User: The target is the endolytic peptidoglycan transglycosylase RlpA.

Target sequence: MSGGVASWYGREFEGRRTASGERFDPDEYTAAHRTLPFGSKVRVSRNGHSVVVRINDRGPFHGGRVIDLSQAAAEDLGIRSAGSGRVELAVLGDD

Starting nanobody, numbered sequentially: QVQLVESGGGLVQAGGSLRLSCAVSGRTSDTGAVGWFRQAPGKEREFVAGIIWSDGISYVADSAKGRFTISRDNAKNSVYLQMDSLKPEDTALYYCAALRLDISMFTVDDDGWNYWGQGTQVTVSS

Folding the sequences together gives this model.
């Protein structure tokens, strides 16, 4: 597991192709990560709550952040209203 | 404001190599990512490669994988596109573009990029 600051991006990017070429849907549970393979599943946890997101984009660009969440994922973690928040990340594997 | 100036285009034989440069100036602290797009005659402008400004992590479009490499020279605030094994279908006007740091999505759609250079022509003869 690792931790860091998460932010999010939302409906203003709906329909735009992410780095993976997939069109962004703010209601799906997806995220941007600098290095994890596209399609990776990550559990994102904050304040006793968690969601699972699929990596489909690159970023964050800001060096102080570790993940940018879709609007739906950010809402579930209370990050949308706060703008950003500290999270713990766990990459989910089938090993 | 971020300014982008491309250079290094020209005429090259198929199989040859070319290195494009993009000088990035102005408020470079506002830069999130730099990328290269290209537009061949009669085609839409397409993403070629991009690099996250702060740490140099790069991404190359499938059409360029194995042949093109993008890199950043920290000392010169420059981004390079090394193009090897060039083919006539690589003939295009190549643009350097930048995404603002506060744009959160790395989009491959050209109309999502904030700053653009003038373009540099690459022509690959058979």
């Amino acid at each position: 597991m690792s931790g860091g600051v998460a932010s999010w991006y939302g409906r203003e990017f709906e329909g735009r192709r992410t780095a993976s070429g997939e069109r962004f849907d703010p209601d799906e549970y997806t995220a941007a990560h600098r290095t994890l393979p596209f399609g990776s599943k990550v559990r994102v946890s904050r304040n006793g709550h968690s969601v699972v997101v699929r990596i489909n984009d690159r970023g964050p660009f800001h060096g102080g952040r570790v993940i940018d969440l879709s609007q739906a994922a950010a809402e579930d973690l209370g990050i949308r209203s706060a703008g950003s928040g500290r999270v713990e990340l766990a990459v989910l594997g089938d090993d | 404001q971020v300014q982008l100036v491309e250079s290094g285009g020209g005429l090259v034989q198929a199989g040859g190599s070319l290195r494009l440069s993009c000088a990035v100036s102005g408020r470079t602290s506002d830069t999130g990512a730099v990328g290269w797009f290209r537009q061949a005659p009669g085609k839409e402008r397409e993403f070629v490669a991009g690099i996250i400004w702060s740490d140099g992590i790069s991404y190359v479009a499938d059409s360029a994988k194995g042949r093109f490499t993008i890199s950043r020279d920290n000392a010169k605030n420059s981004v390079y596109l090394q193009m090897d094994s060039l083919k006539p279908e690589d003939t295009a006007l190549y643009y350097c573009a930048a995404l603002r740091l506060d744009i959160s999505m790395f989009t491959v759609d050209d109309d999502g990029w904030n700053y653009w250079g003038q373009g540099t022509q690459v022509t690959v003869s058979s």

All structures here are computed, and every verdict on binding comes from a prediction of the interface, not a measurement.

With this nanobody as the template, what does Ile103→Leu/Met105→Leu do in CDR3?

Model: It comes out behind in the prediction, so the template stays; only improvements are carried forward. Leu103 still meets the target's Phe13. Leu105 keeps Met105's contacts with target Tyr9, Phe13, Arg16 and Phe24 but misses Thr18, and the binder's Asp109 loses its salt bridge to Arg16. Branched leucine may fit less well than flexible methionine, though neither mutation is tested alone.

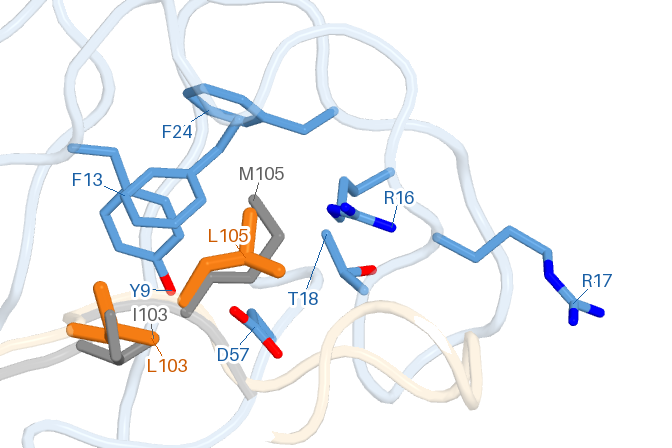
Ile103→Leu/Met105→Leu near target Tyr9, Phe13, Thr18 and Phe24, with old side chains gray, new ones orange and target residues blue. Here and below, any dashes link polar atoms that lie close in one sampled model; the text follows the consensus of the predictions, so the two can differ.

User: What about Ser54→Lys in CDR2?

Model: That is a far poorer predicted binder. Ser54 hydrogen-bonds to the backbone of the target's Phe61, whereas lysine finds no lasting partner, and the salt bridge from binder Asp109 to target Arg16 also goes. A long, charged side chain seems unable to replace the short hydroxyl.

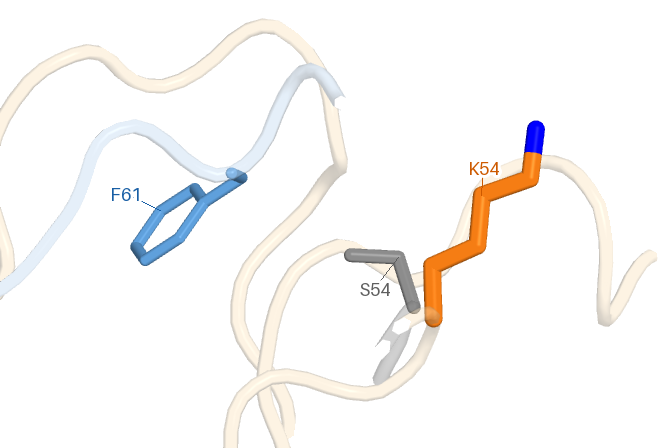
Ser54→Lys beside target Phe61.

User: And Thr107→Ser in CDR3?

Model: It falls far behind in the prediction. Serine keeps the hydrogen bond to the target's Arg17 backbone but no longer rests against Arg16. The binder's Asp109 loses its bridge to Arg16, although Asp111 gains a backbone hydrogen bond with that arginine. Threonine's methyl group may help hold Arg16 in place.

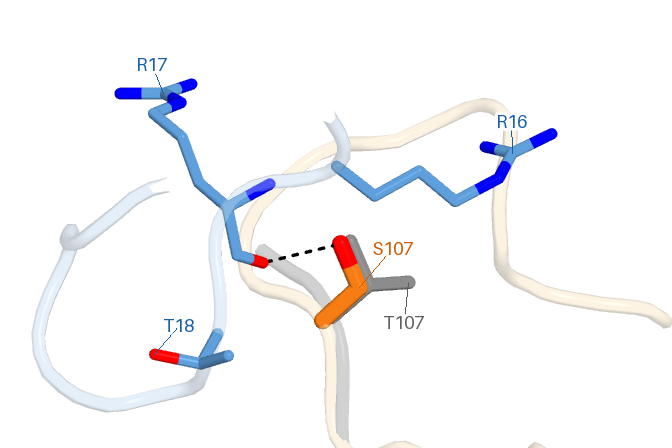
Thr107→Ser with target Arg16, Arg17 and Thr18.

User: How does Gly32→Lys in CDR1 fare?

Model: The result is a much poorer predicted binder. Gly32 only grazes the target's Phe61, and with lysine the complex cannot be modelled reliably. Crowding is plausible, but there are no dependable contacts to confirm it.

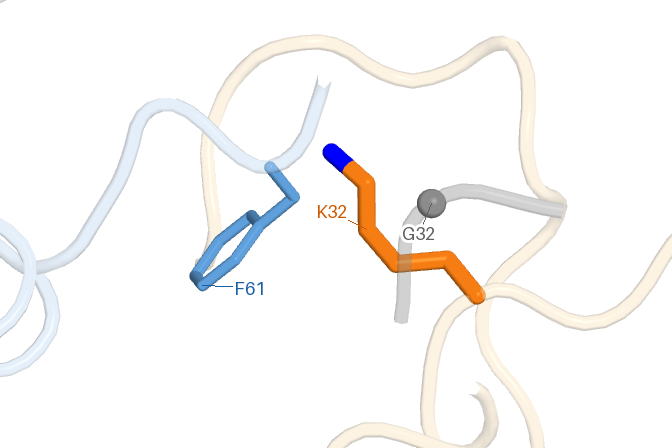
Gly32→Lys near target Phe61.

User: The next step is Val108→Leu/Asp109→Asn in CDR3.

Model: This pair ends up far behind in the prediction, with no trustworthy binding arrangement. In the template, Val108 pairs backbone to backbone with the target's Arg17 and touches Ala19, while Asp109 forms salt bridges with Arg16 and Arg17. Removing the charge could be costly, but this step cannot separate that from leucine's extra bulk.

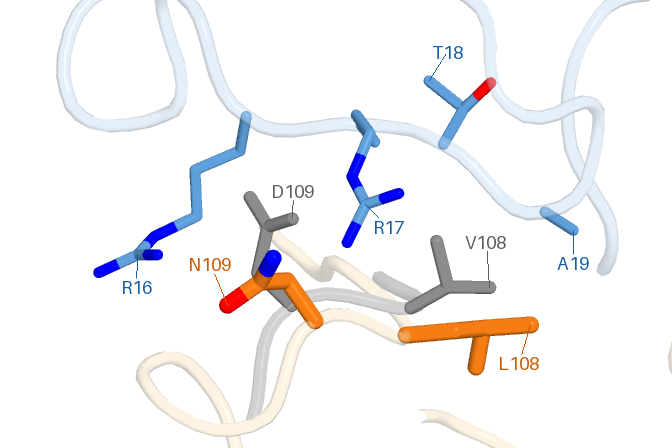
Val108→Leu/Asp109→Asn laid onto the earlier pose, with target Arg16, Arg17 and Ala19.

User: What does Gly32→Ala do in CDR1?

Model: It makes a far poorer predicted binder. Alanine sits more fully against the target's Phe61 than glycine did, but the binder's Leu101 loses contact with that ring. Since lysine also fares badly, the position may lack room for a side chain or need glycine's backbone freedom.

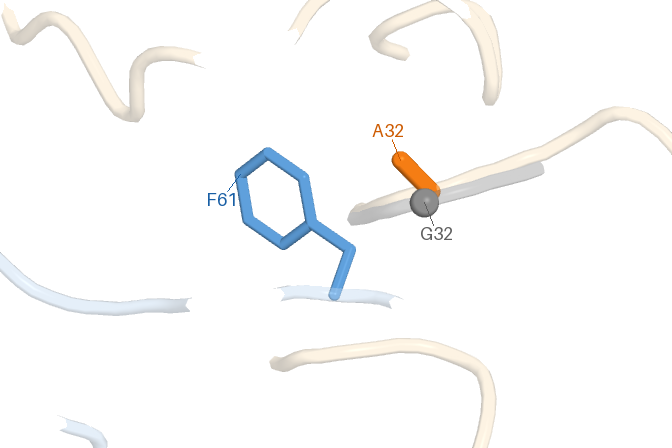
Gly32→Ala next to target Phe61.

User: And Ile103→Val/Ser104→Gly in CDR3?

Model: This comes out ahead in the prediction and becomes the template. Valine keeps isoleucine's contact with the target's Phe13. Ser104 lay against target Tyr9, while glycine just brushes Tyr9, Phe61 and Asp68. The contacts don't explain the gain; smaller residues might let the loop settle more comfortably.

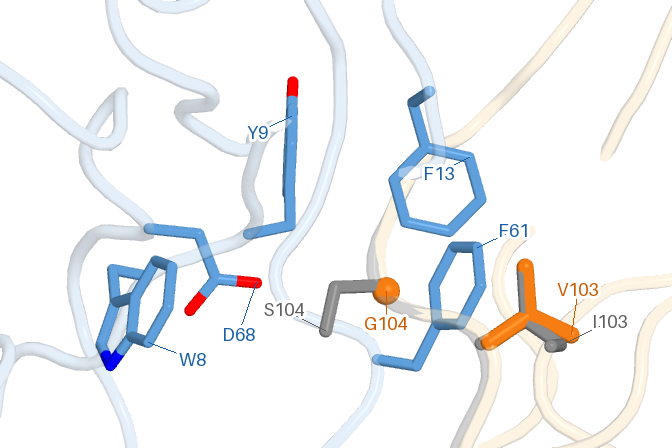
Ile103→Val/Ser104→Gly among target Tyr9, Phe13, Phe61 and Asp68.

User: How about Ile57→Thr in CDR2?

Model: It comes out about level in the prediction, so Ile57 stays. Isoleucine touches the target's Arg34 and Thr35, and threonine only Arg34. The Thr35 contact appears dispensable, and a smaller, more polar branched residue seems to be tolerated.

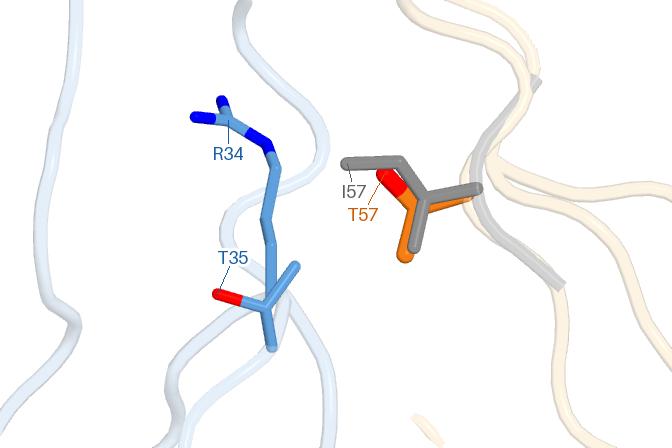
Ile57→Thr with target Arg34 and Thr35.

User: What happens with Gly104→Met/Thr107→Gln in CDR3?

Model: The variant is a much poorer predicted binder. Methionine reaches the target's Tyr9 and Arg65, but glutamine gives up threonine's hydrogen bond to the Arg17 backbone and only skims the surface. Binder Ile52, Val103 and Asp109 also lose their links to target Arg34, Phe13 and Arg16, respectively. Either longer side chain could be unsettling the loop.

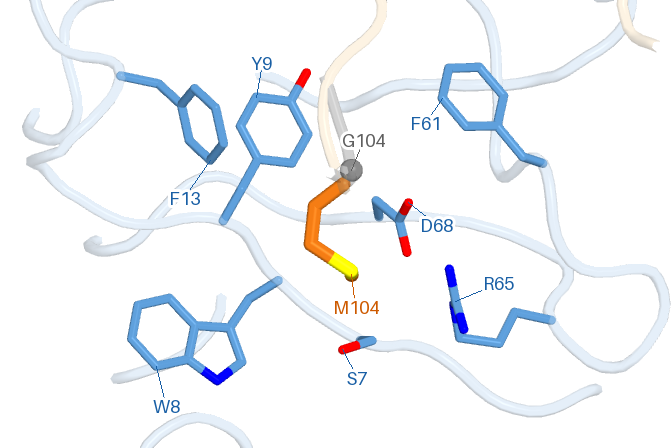
Gly104→Met near target Tyr9, Phe61 and Arg65.

User: And Met105→Arg in the same loop?

Model: It lands far behind in the prediction, and no reliable complex emerges. Methionine nestles among the target's Tyr9, Phe13, Thr18 and Phe24. That largely aromatic pocket probably disfavors a buried charge, especially with target Arg16 nearby.

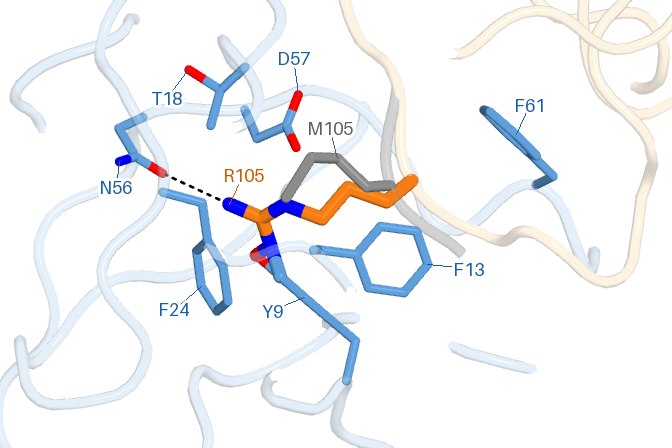
Met105→Arg with target Tyr9, Phe13, Thr18 and Phe24.

User: What does Gly104→Ala do there in CDR3?

Model: It is about as good a predicted binder as the template, which keeps glycine. Alanine trades glycine's glancing contacts for firmer packing against the target's Tyr9. There seems to be room for a methyl group, but no clear reward for it.

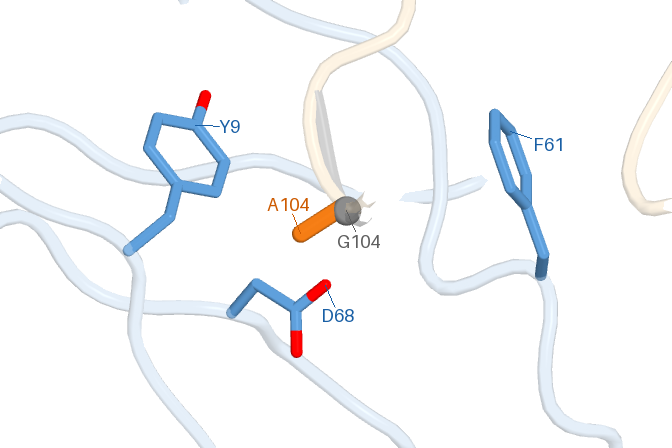
Gly104→Ala beside target Tyr9, Phe61 and Asp68.

User: How does Tyr59→Ile in CDR2 compare?

Model: It is a better predicted binder and takes over as the template. Isoleucine lies against the target's Arg58, as tyrosine did. Around it, the binder's Ile52 switches from target Arg34 to Arg58, and the binder's Phe106 leaves Arg58. The smaller aliphatic residue may allow a snugger fit around that arginine's hydrocarbon stem.

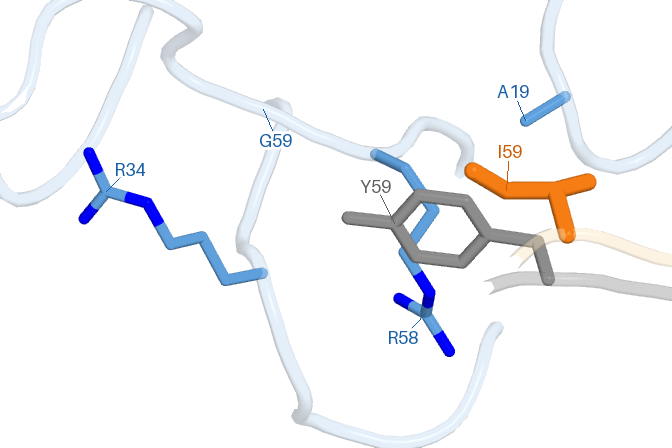
Tyr59→Ile with target Ala19, Arg34 and Arg58.

User: The next mutation is Leu99→Arg in CDR3.

Model: It trails far behind in the prediction. Leucine presses on the target's Phe61, while arginine makes no stable contact. Binder Ala33 and Ser54 lose their hold on Phe61 too, and binder Ile52 leaves target Arg58. Leucine probably completes a hydrophobic cradle for the ring that a charged residue disrupts.

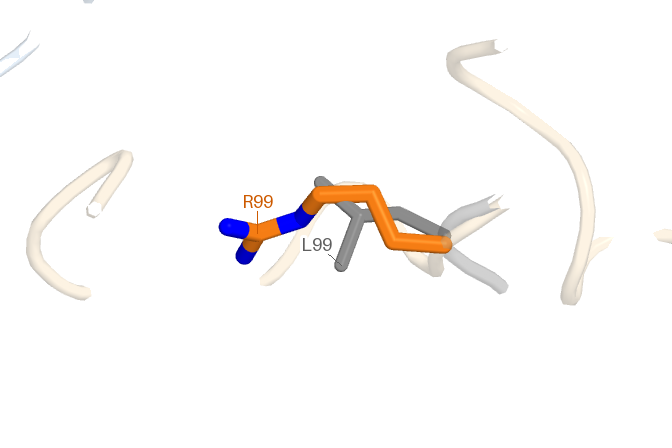
Leu99→Arg, with the old binder laid onto the new pose and no target residue close enough to draw.

User: What about Ile57→Asn/Met105→Gly, across CDR2 and CDR3?

Model: Together they give a far poorer predicted binder. Asparagine keeps only faint contact with the target's Arg34, and glycine leaves the aromatic pocket unfilled. The binder's Phe106 loses its backbone hydrogen bond with target Ala19, and binder Asp109 swaps its bridge to target Arg16 for one to Arg23. The emptied pocket is a likely cause, but asparagine may contribute.

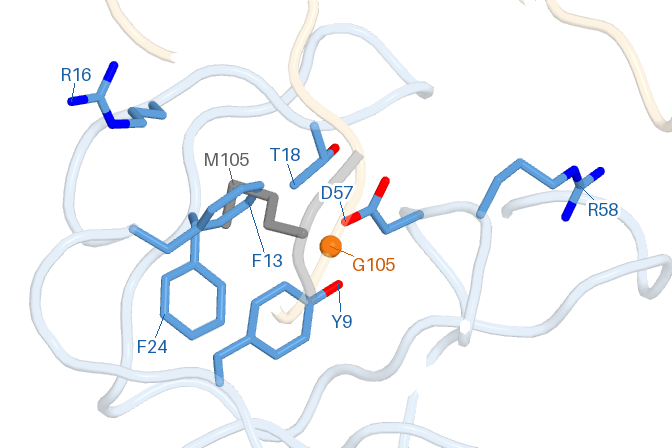
Met105→Gly among target Tyr9, Phe13, Thr18 and Phe24.

User: And Ser54→Asn/Leu99→Gln, in those same loops?

Model: The prediction puts this far behind. Neither amide holds on to the target, so serine's hydrogen bond and leucine's packing with target Phe61 both vanish. Binder Leu101 gains a backbone hydrogen bond with target His62, but binder Ala33, Ile52 and Val103 all lose contacts. The grip around Phe61 seems to loosen, and either mutation could be responsible.

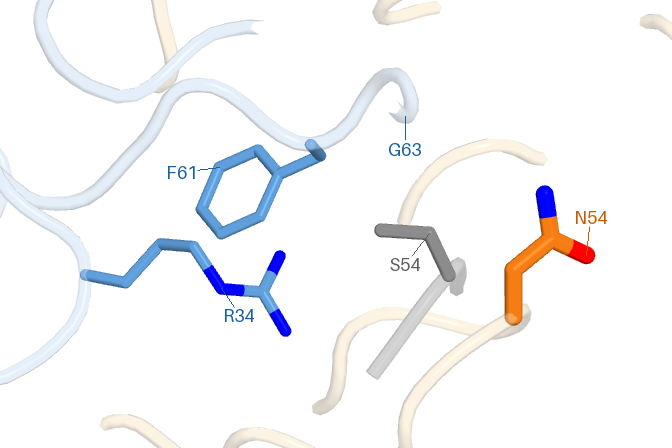
Ser54→Asn near target Arg34, Phe61 and Gly63.

User: What does Asp109→Asn do alone in CDR3?

Model: It leaves a much poorer predicted binder. Asparagine still lies against the target's Arg17 and hydrogen-bonds to its backbone, but the salt bridges to Arg16 and Arg17 are gone. Since the shape hardly changes, this points to the negative charge as what matters.

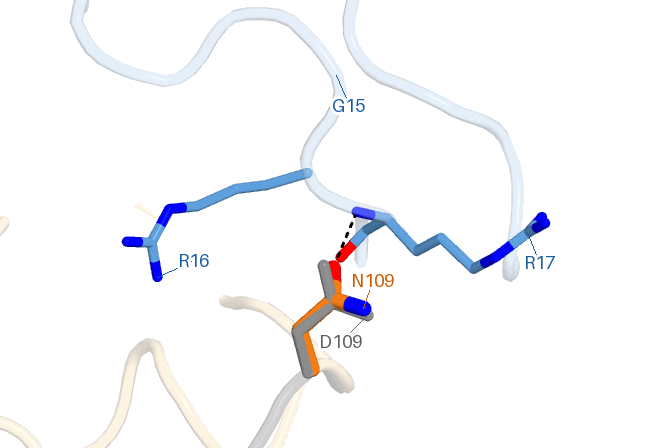
Asp109→Asn with target Gly15, Arg16 and Arg17.

User: How does Phe106→Thr/Asp109→His fare in that loop?

Model: It comes out far behind in the prediction. The binder's Phe106 makes backbone hydrogen bonds with target Ala19 and Asp57 and packs against Ala19 and Phe61; threonine engages only Phe61. Histidine touches target Arg16 and Arg17 without salt bridges. The binder also shifts, with its Phe47 and Ile59 meeting Phe61 in place of Ala33 and Ser54. Losing the charge is already costly in the previous step, so the ring's own share is uncertain.

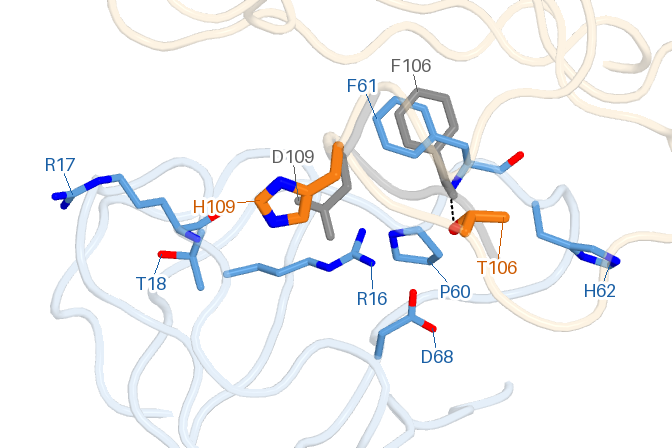
Phe106→Thr/Asp109→His with target Arg16, Arg17 and Phe61, the old binder laid onto the new pose.

User: And Val103→Ile, restoring the starting residue in CDR3?

Model: The two are roughly even in the prediction, and valine stays. Both pack against the target's Phe13. This suggests that the earlier gain from Ile103→Val/Ser104→Gly owes more to replacing serine, although the template has since changed at position 59.

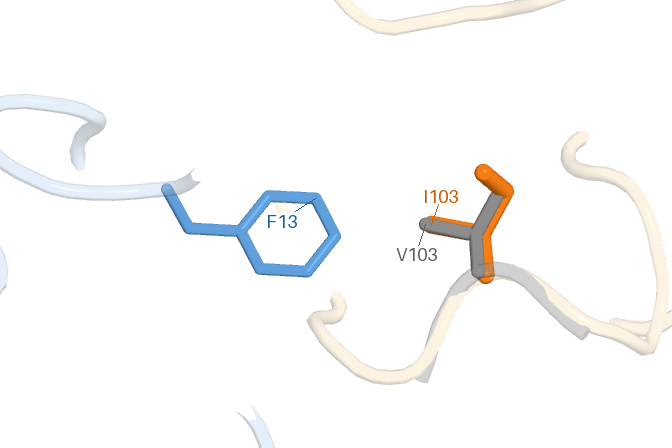
Val103→Ile beside target Phe13.

User: What about Leu99→Tyr in CDR3?

Model: Tyrosine makes a far poorer predicted binder. It fails to take over leucine's contact with the target's Phe61. Binder Ala33 and Ser54 also come away from that residue, and binder Val103 from target Phe13. Alongside the arginine and glutamine variants, this suggests the site needs a compact, nonpolar side chain.

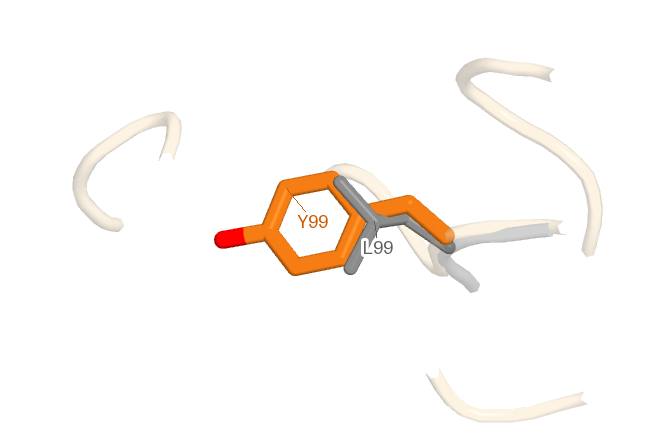
Leu99→Tyr, with the old binder laid onto the new pose and no target residue near enough to show.

User: Which design is best overall, and what does this target want?

Model: The best is the template carrying Tyr59→Ile/Ile103→Val/Ser104→Gly. It is a far better predicted binder than the starting nanobody, with a confidently modelled interface.

Final sequence: QVQLVESGGGLVQAGGSLRLSCAVSGRTSDTGAVGWFRQAPGKEREFVAGIIWSDGISIVADSAKGRFTISRDNAKNSVYLQMDSLKPEDTALYYCAALRLDVGMFTVDDDGWNYWGQGTQVTVSS

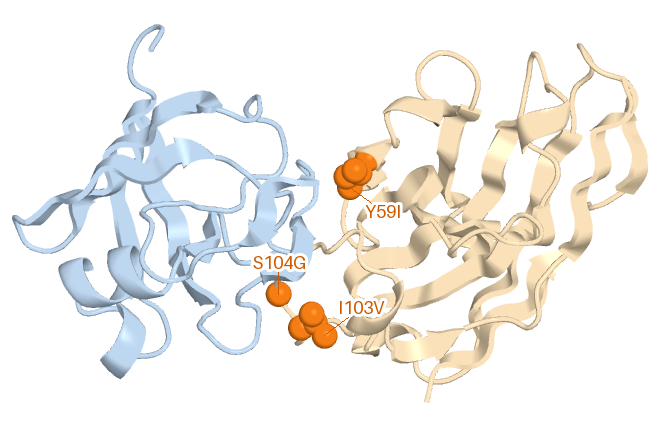
The whole final complex, with the target pale blue, the binder pale orange and side chains that differ from the start as orange spheres.

The predictions favor a close-fitting cradle around the target's Phe61, formed by binder Ala33, Ile52, Leu99, Leu101 and Phe106, with Ser54 hydrogen-bonding to its backbone. Nearby, they favor keeping glycine at binder position 32.

In CDR3, they favor Met105 in the pocket of target Tyr9, Phe13, Thr18 and Phe24, valine or isoleucine at 103, and glycine or alanine at 104. Binder residues 106 to 108 hydrogen-bond along the target backbone at Arg17 and Ala19, with threonine preferred at 107.

The target's arginines appear to want acidic partners: binder Asp109 for Arg16 and Arg17, and, though never varied, Asp111 for Arg16 and Asp55 for Arg34. Against target Arg58, isoleucine is favored over tyrosine at binder position 59, while position 57 accepts isoleucine or threonine.

The predictions argue against neutralizing Asp109, trimming Thr107, adding a side chain at 32, replacing Leu99 with anything polar or bulky, and putting a positive charge at binder position 54, 99 or 105.